Designing a nanobody against glucose 1-dehydrogenase

The target is a bacterial glucose 1-dehydrogenase.

Target sequence: MIRLDGRKVLVTGGSRGIGRATALLFARAGADVAFSYARNEAAADEVRREVEKLGRRALAYRAEMSSRADIDGMVEDVLSRWGELDTLVNNAGVWTYLEMGNLDEAVYRETTGVNIDGVFFAINAVAPGMKERGRGWIVNVTSTAGVRGEALHSHYAASKGALHALTKSLAVELAPWGIRVNAVAPGWTDTDMCAGSFGVPGFRDKVRESIPLKRIPPPEDMAGPILFLASDLARHITGEILNVNGGSVLCGG

Starting nanobody, numbered sequentially along the chain: QVQLVESGGGLVQPGGSLRLSCVDSRSLSGVTNMNWYRQAPGKERELVAALVFDIFTSYADSVKGRFTISRDNAKNTVYLQMRDLKPEDTAVYYCNLVVGDDDDDSPWGQGTQVTVSS

Computed backbone of the complex, before any changes:
């Protein structure tokens, strides 16, 4: 098991899906885990209790991830309680529909505000402490949509592509302070977002057949790569966009 | 509170066409599943059409080739286009929308009656 003993971790969007799986895996690896959630307090309380059952400290924050004030307040509170945040997993995001030619500006701004601005604000909030200590680990959770696009979701795809450029830029910029910045780009994952969808006749089979490995991975299969990139085993990896999609999207070809 | 309203039903002769509409007070932008169900008198509610993540459609065998589900985001509306209607299509039709980033399913609307005269 990869160990994160003594790490102080913030996971955005940690009450469900990949974020929840990541929070629990990091706690199992020995980290104290703070996480944000948008609206579902019951789901957040459950994750907090599960982290505590694993013998680690947990903090849950209701935060609007398009709000710099919410993000700054959350980070300041964690720092006041734990003294440090050394690891940031940017997982919060929204997926929305947008038809080109009929652009709904509110939908556009909601999506970019969470998926782009929130990531910038979270990194900005944690980076000063990481620089001062000379160590830090940042993993951005993106999407295959950021690699190959997605029809009817161009703003979403663009937002995830922006994170790939951000990852590369900050990897180079922050390296002198011992900070590594990487991304995981998931494909189809069996999350709460997909749960009702997989009940529709034929859809699960269609998705499975579209994946070369012929399985729809659970969110834990994304949490493992995130843990690896945050760990000392990845100490020579920075600026990497790690595709985790069972072969459904192949970079360079 | 969220209000889902189905419309467009009516009385039609066999072989005829109708287009059902579903309007929700919420934006369709976060919706991952768009479903049409129907319920004939004395029968269970059945799924007749679904649009999933805008990339996959599913139809009950009894309506395949005759019904088409679609959306119009500019009008915040989901449609069920019904063609070649048969007496066995007589039912109350319900729309159901699932939002992917919450567990909160829409409550059922009152539905819209479709009657195909024999």
């Amino acid at each position: 098991m990869i160990r994160l003993d003594g790490r102080k971790v913030l996971v955005t969007g940690g009450s469900r899906g990949i974020g929840r799986a990541t929070a629990l895996l990091f706690a199992r690896a020995g980290a104290d885990v703070a996480f944000s959630y948008a609206r579902n307090e019951a789901a957040a309380d459950e994750v907090r209790r599960e982290v505590e059952k694993l013998g680690r400290r947990a903090l849950a924050y209701r935060a609007e991830m398009s709000s710099r004030a919410d993000i700054d307040g959350m980070v300041e509170d964690v720092l006041s309680r734990w003294g440090e945040l050394d690891t940031l997993v940017n997982n919060a995001g929204v997926w929305t529909y947008l038809e080109m030619g009929n652009l709904d500006e509110a939908v556009y701004r909601e999506t970019t505000g969470v998926n782009i601005d929130g990531v910038f604000f979270a990194i900005n909030a944690v980076a000063p402490g990481m620089k001062e200590r000379g160590r830090g680990w940042i993993v951005n959770v993106t999407s295959t949509a950021g690699v190959r696009g997605e029809a009817l979701h161009s703003h979403y795809a663009a937002s995830k592509g922006a994170l790939h450029a951000l990852t590369k830029s900050l990897a180079v910029e922050l390296a002198p302070w011992g900070i590594r910045v990487n991304a995981v780009a998931p494909g189809w994952t069996d999350t709460d977002m997909c749960a009702g969808s997989f009940g529709v006749p034929g859809f699960r089979d269609k998705v499975r057949e579209s994946i070369p490995l012929k399985r729809i991975p659970p969110p834990e299969d994304m949490a493992g790569p995130i843990l690896f990139l945050a760990s000392d085993l990845a100490r020579h990896i920075t600026g990497e966009i790690l595709n985790v999609n069972g072969g459904s999207v192949l970079c360079g070809g | 509170q969220v209000q889902l309203v189905e419309s467009g039903g009516g009385l039609v002769q066999p072989g005829g066409s109708l287009r059902l509409s579903c309007v929700d007070s919420r934006s369709l932008s976060g919706v991952t599943n768009m479903n049409w169900y129907r319920q004939a008198p004395g029968k269970e509610r059945e799924l007749v059409a679904a649009l999933v993540f805008d990339i996959f459609t599913s139809y009950a065998d009894s309506v395949k080739g005759r019904f088409t589900i679609s959306r119009d985001n500019a009008k915040n509306t989901v449609y069920l286009q019904m063609r070649d209607l048969k007496p066995e299509d007589t039912a109350v039709y319900y729309c159901n929308l699932v939002v992917g980033d919450d567990d909160d399913d829409s409550p059922w609307g009152q539905g819209t009656q479709v009657t195909v005269s024999s």

Every structure and binding effect described here comes from computation, not from measurement.

1. Is the Ser58→Tyr variant predicted to strengthen or weaken binding to the target? Result: predicted to strengthen it. In the binder's CDR2, Ser58 hydrogen-bonds to the backbone of target Pro201. Tyrosine gives up that bond and lies against Val200 and Pro201 of the same target loop. These nonpolar side chains probably reward a broad ring more than a small hydroxyl. This variant becomes the parent, the design on which further mutations are made.

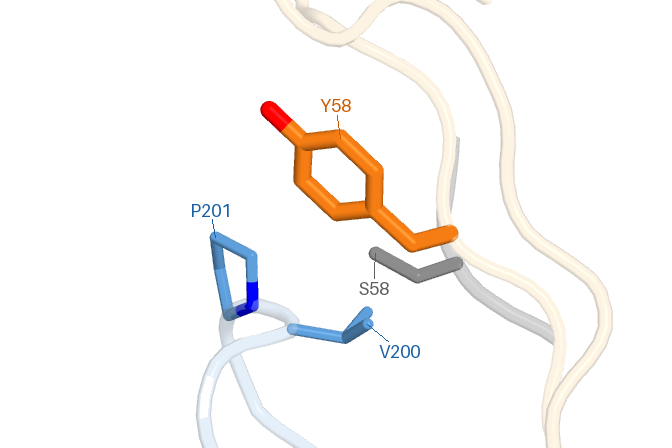
Ser58→Tyr beside target Val200 and Pro201, with the old side chain in gray, the new one in orange and target residues in blue. Dashes in these pictures mark polar contacts in a single prediction; the text goes by what most predictions agree on, which may be fewer bonds.

2. Would Val52→Leu/Phe53→Ile/Phe56→Leu bind better or worse than the parent? Result: far worse, by prediction. In the parent, these CDR2 residues cover a largely hydrophobic surface. Val52 meets target Ser197, Val200 and Phe203; Phe53 reaches Trp95, Trp188, Ser197 and Phe203; and Phe56 lies along Val200 to Phe203 and Lys206. The variant cannot be placed reliably on the target, so its contacts are unknown. Shape may matter here as much as hydrophobicity, though no single mutation can be blamed. The parent stays.

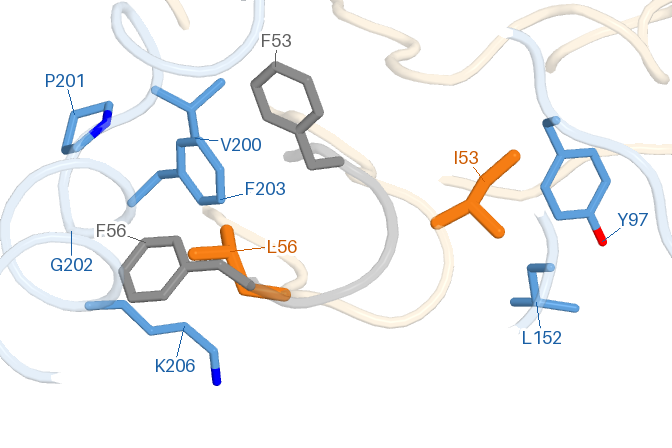
Phe56→Leu and Phe53→Ile, shown with target Tyr97, Leu152, Val200 to Phe203 and Lys206.

3. Does Phe56→Trp reduce the binder's affinity? Result: no, predicted affinity seems steady. Tryptophan keeps the CDR2 contacts with target Gly202, Phe203 and Lys206. It hydrogen-bonds to the Pro201 backbone but no longer rests on Val200 or Pro201. The gain and loss may cancel, and Phe56 is kept.

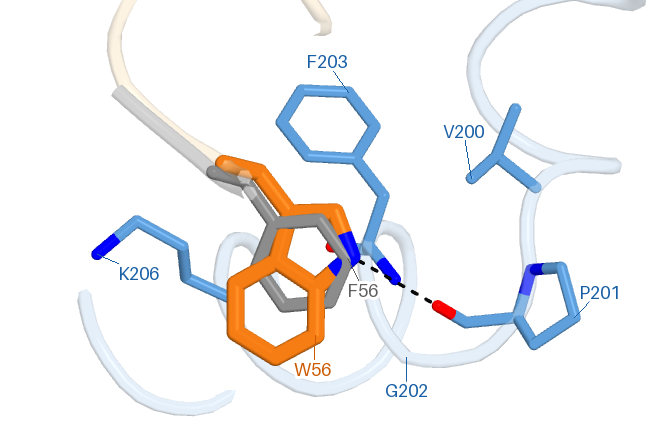
Phe56→Trp beside target Val200 to Phe203 and Lys206.

4. How does Gly30→Arg/Asp102→Pro compare with the parent? Result: it probably outperforms the parent in predicted binding. In CDR1, Gly30 only grazes target Trp95, whereas arginine forms a salt bridge with target Glu110. In CDR3, Asp102 has little contact with target Arg16 and Arg39, while proline settles against Arg16 and Asp192. Binder Asp101 loses its backbone hydrogen bond to Arg16, but binder Asp103 and Asp104 now pair with Arg16 and Arg39, respectively. Better charge matching is a plausible cause, perhaps helped by proline stiffening the loop. Both mutations are carried forward.

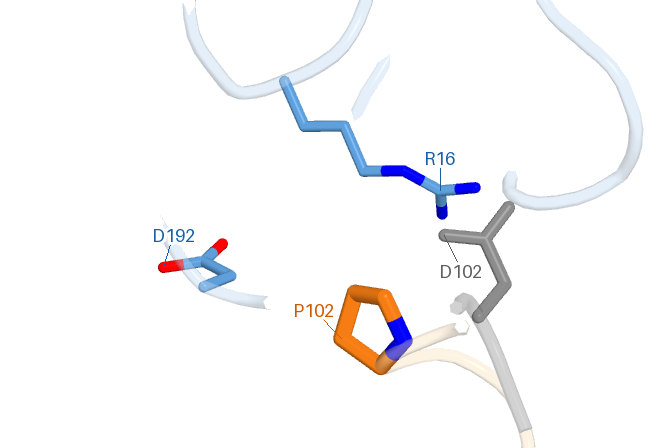
Asp102→Pro near target Arg16 and Asp192, with the old binder laid onto the new pose.

5. Does Thr32→Gln/Phe53→Thr/Gly100→Tyr do anything to binding? Result: yes, it is predicted to strengthen it. In CDR1, Thr32 touches target Trp95, while the longer glutamine hydrogen-bonds to Ser197 and the Met193 backbone. In CDR2, Thr53 retains only Trp95 from the phenylalanine's broad footprint. In CDR3, Gly100 hardly reaches target Met193, but tyrosine fits against Trp95, Thr96, Tyr97 and His153 and hydrogen-bonds to the histidine. Binder Ser27 and Ser29 also gain hydrogen bonds, to target Asp104 and the Tyr97 backbone. The new ring and polar contacts may together outweigh the loss of Phe53. All three mutations enter the parent.

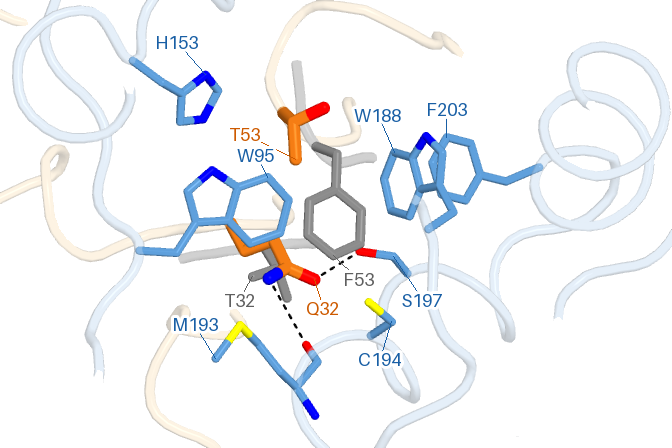
Phe53→Thr and Thr32→Gln among target Trp95, His153, Trp188, Met193, Cys194, Ser197 and Phe203.

6. Is Phe56→Tyr predicted to strengthen or weaken binding? Result: neither; predicted binding stays about the same. Tyrosine preserves the ring's contacts with target Val200 to Phe203 and Lys206, and adds a hydrogen bond to the Pro201 backbone. As with tryptophan, that bond brings no clear benefit, perhaps because it merely replaces one with water. Phe56 remains.

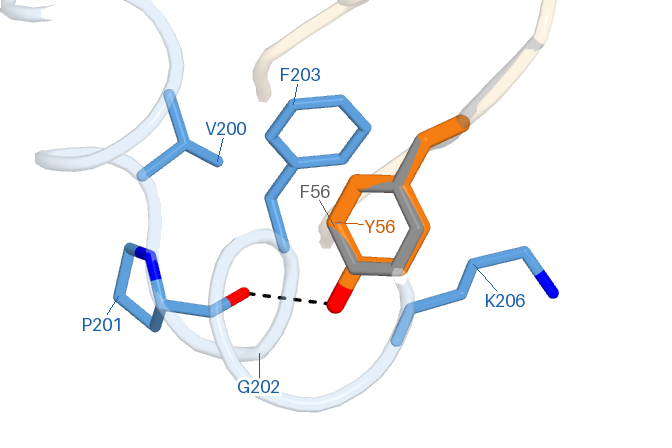
Phe56→Tyr alongside target Val200 to Phe203 and Lys206.

7. If you were choosing a design to order, would Ile55→Leu be expected to bind better or worse than the parent? Result: neither, the prediction is about the same. Ile55 in CDR2 leans on target Phe203, while leucine only brushes Lys206. Binder Val52 also loses touch with target Ser197. These contacts seem to contribute little, and the parent is unchanged.

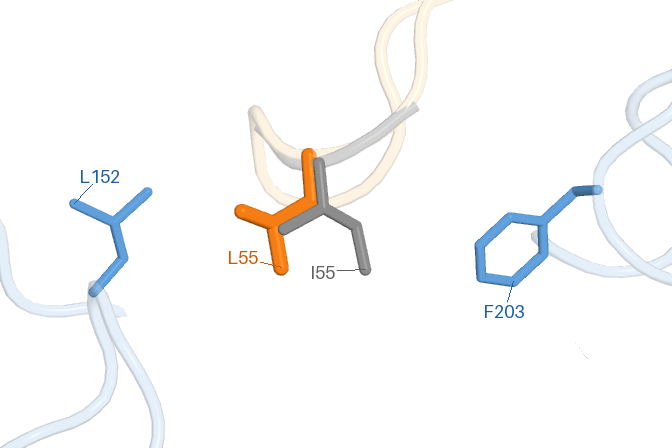
Ile55→Leu near target Leu152 and Phe203.

8. Does Ile55→Leu/Val98→Ile reduce affinity? Result: no, computed affinity seems to hold. This time Leu55 exchanges target Phe203 for Trp188, and binder framework residue Asn73 gains contact with target Glu99. Position 98 in CDR3 scarcely meets target Gly196 as either valine or isoleucine. Leu55 has now sat in different places with the same outcome, suggesting a tolerant position. Neither mutation is kept.

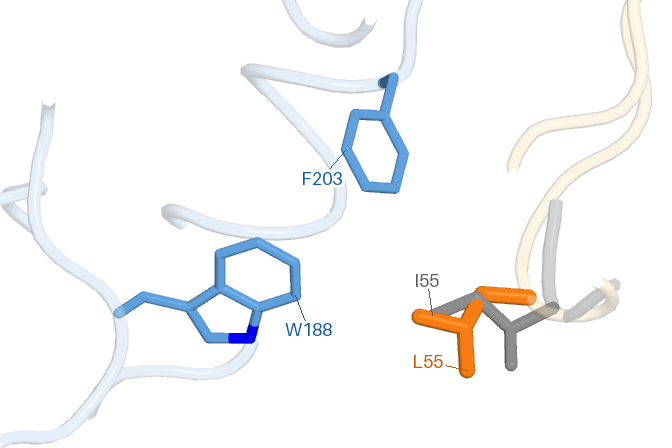
Ile55→Leu with target Trp188 and Phe203.

9. How does Ser29→Ile/Asn33→Thr fare against the parent? Result: it probably underperforms in predicted binding. Both positions lie in CDR1. Isoleucine keeps the backbone-to-backbone bond with target Tyr97 and the contact with Val107, and spreads onto Tyr97 and Asp104. However, it has no hydroxyl for serine's additional bond to the Tyr97 backbone. Thr33 bonds to target Ser197, where asparagine bonds to the Gly196 backbone. Binder Ser27 and Asn73 lose their hydrogen bonds to target Asp104 and Glu99. The added bulk may not repay the disturbed polar network, and the parent stands.

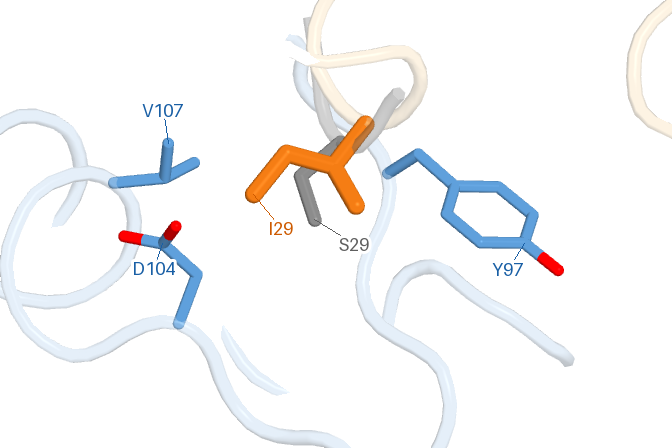
Ser29→Ile beside target Tyr97, Asp104 and Val107.

10. Does Ser27→Asn/Gln32→Leu/Asp104→Tyr change binding at all? Result: yes, it is predicted to weaken it. In CDR1, Asn27 lacks serine's hydrogen bond to target Asp104. Leu32 rests against target Trp95 but cannot make glutamine's bonds to Met193 and Ser197. The binder's own Asp104, in CDR3, is only marginally in contact with target Arg39, and tyrosine there finds no lasting partner. Binder Ser29 and Asp54 also each lose a hydrogen bond to target Tyr97. Lost polar contacts are the likely cost, and the variant is set aside.

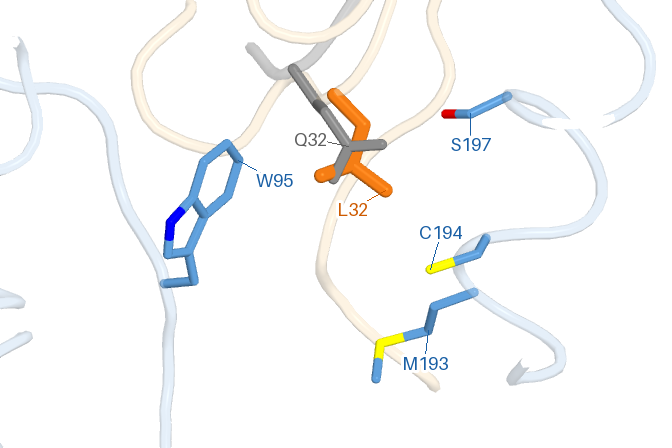
Gln32→Leu among target Trp95, Met193, Cys194 and Ser197.

11. Is Asn33→Val/Met34→Ser/Asp104→Glu predicted to strengthen or weaken binding? Result: predicted to strengthen it. In CDR1, Val33 replaces the hydrogen bond to target Gly196 with close contact against Gly196 and Ser197. Neighboring position 34 makes no stable target contact before or after, and Glu104 in CDR3 only skims target Arg39, as aspartate does. Elsewhere, binder Leu47 meets target Pro201, Thr53 meets Tyr97, and Ile55 gains a backbone hydrogen bond to Lys206, while Val52 leaves Ser197. The binder may be seated better overall, but the contacts do not reveal which mutation is responsible. All three are carried forward.

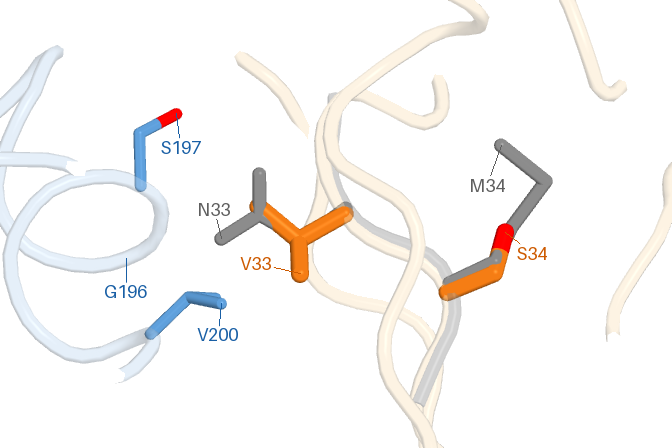
Asn33→Val and Met34→Ser, shown with target Gly196, Ser197 and Val200.

12. Would Ser29→Tyr/Tyr100→Leu bind better or worse than the parent? Result: worse; predicted binding drops. Tyr29 gives CDR1 a wider footprint, covering target Tyr97, Leu98, Asp104 and Val107 and bonding to the Asn102 backbone, but it loses serine's additional bond to Tyr97. In CDR3, Leu100 holds only target Trp95, giving up Thr96, Tyr97 and His153. Binder Asp54 also comes away from target Tyr97. The gains at position 29 apparently cannot cover these losses, so the parent is retained.

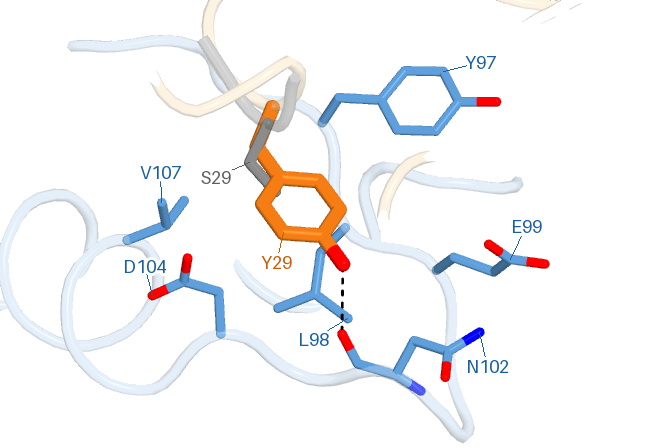
Ser29→Tyr near target Tyr97, Leu98, Glu99, Asn102, Asp104 and Val107.

13. Does Val33→His/Tyr100→Trp reduce affinity? Result: yes, modelled affinity seems to decrease. His33 keeps the CDR1 contacts with target Gly196 and Ser197 and adds a hydrogen bond to the serine. Trp100 in CDR3 reaches target Trp95 and Thr96 but misses Tyr97 and His153. The contacts that binder Leu47, Thr53 and Ile55 gained in variant 11 disappear. Either larger side chain could be unsettling the fit, and neither is kept.

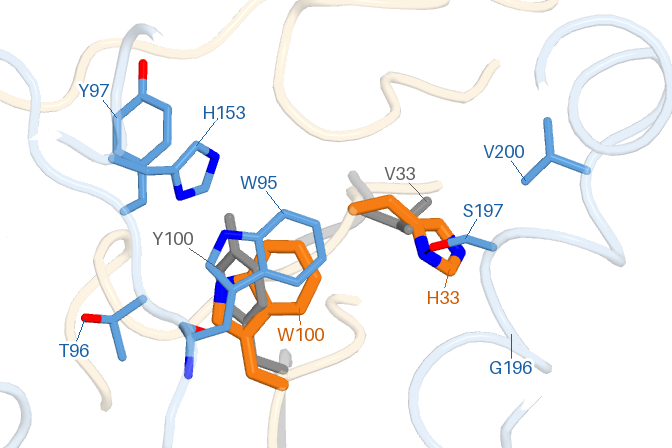
Tyr100→Trp and Val33→His with target Trp95 to Tyr97, His153, Gly196, Ser197 and Val200.

14. How does Ser29→Ile/Tyr100→Trp compare with the parent? Result: it is predicted to fall short. Ile29 touches target Tyr97, Asp104 and Val107, but this CDR1 position now makes no hydrogen bond to Tyr97. Trp100 in CDR3 retains only target Trp95, and binder Ser27 again loses its bond to target Asp104. Each mutation has appeared in another variant with weaker predicted binding, so both are suspect, though neither is tested alone. The parent stays.

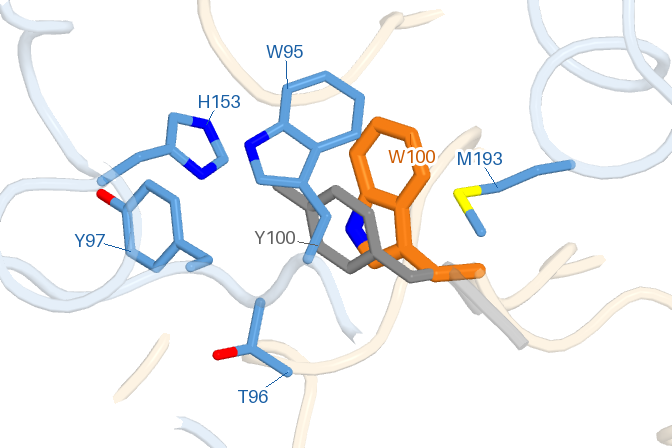
Tyr100→Trp beside target Trp95 to Tyr97, His153 and Met193.

The best design overall is variant 11, which is predicted to bind far better than the starting nanobody and has a confidently modelled interface. It carries Gly30→Arg/Thr32→Gln/Asn33→Val/Met34→Ser/Phe53→Thr/Ser58→Tyr/Gly100→Tyr/Asp102→Pro/Asp104→Glu.

Final sequence: QVQLVESGGGLVQPGGSLRLSCVDSRSLSRVQVSNWYRQAPGKERELVAALVTDIFTYYADSVKGRFTISRDNAKNTVYLQMRDLKPEDTAVYYCNLVVYDPDEDSPWGQGTQVTVSS

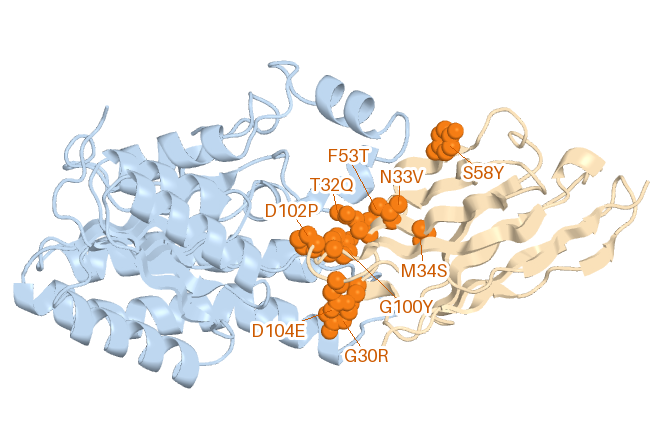
The whole final complex, with the target in pale blue, the binder in pale orange and side chains that differ from the start as orange spheres.

The predictions favor a binder that covers the target's Val200 to Lys206 stretch with aromatic and hydrophobic side chains. Tyrosine at binder position 58 is the only gain traced to a single mutation. Phenylalanine, tyrosine and tryptophan serve about equally at 56, and isoleucine or leucine at 55.

Around target Trp95 to Tyr97, the predictions favor specific hydrogen bonds alongside close fit, although this evidence comes from combined mutations. Binder Tyr100 reaches His153, and the small Ser29 bonds to the Tyr97 backbone. On either side, binder Ser27 bonds to target Asp104, Gln32 bonds to Met193 and Ser197, and a compact Val33 sits against Gly196 and Ser197. Complementary charges complete the interface: binder Arg30 faces target Glu110, while Asp101 and Asp103, flanking Pro102, face target Arg39 and Arg16.

The predictions argue against replacing binder positions 52, 53 and 56 together with larger or nonaromatic aliphatic residues. They also disfavor combinations that put a bulky residue at 29, leucine or tryptophan at 100, or that remove the hydrogen bonds at 27 and 32.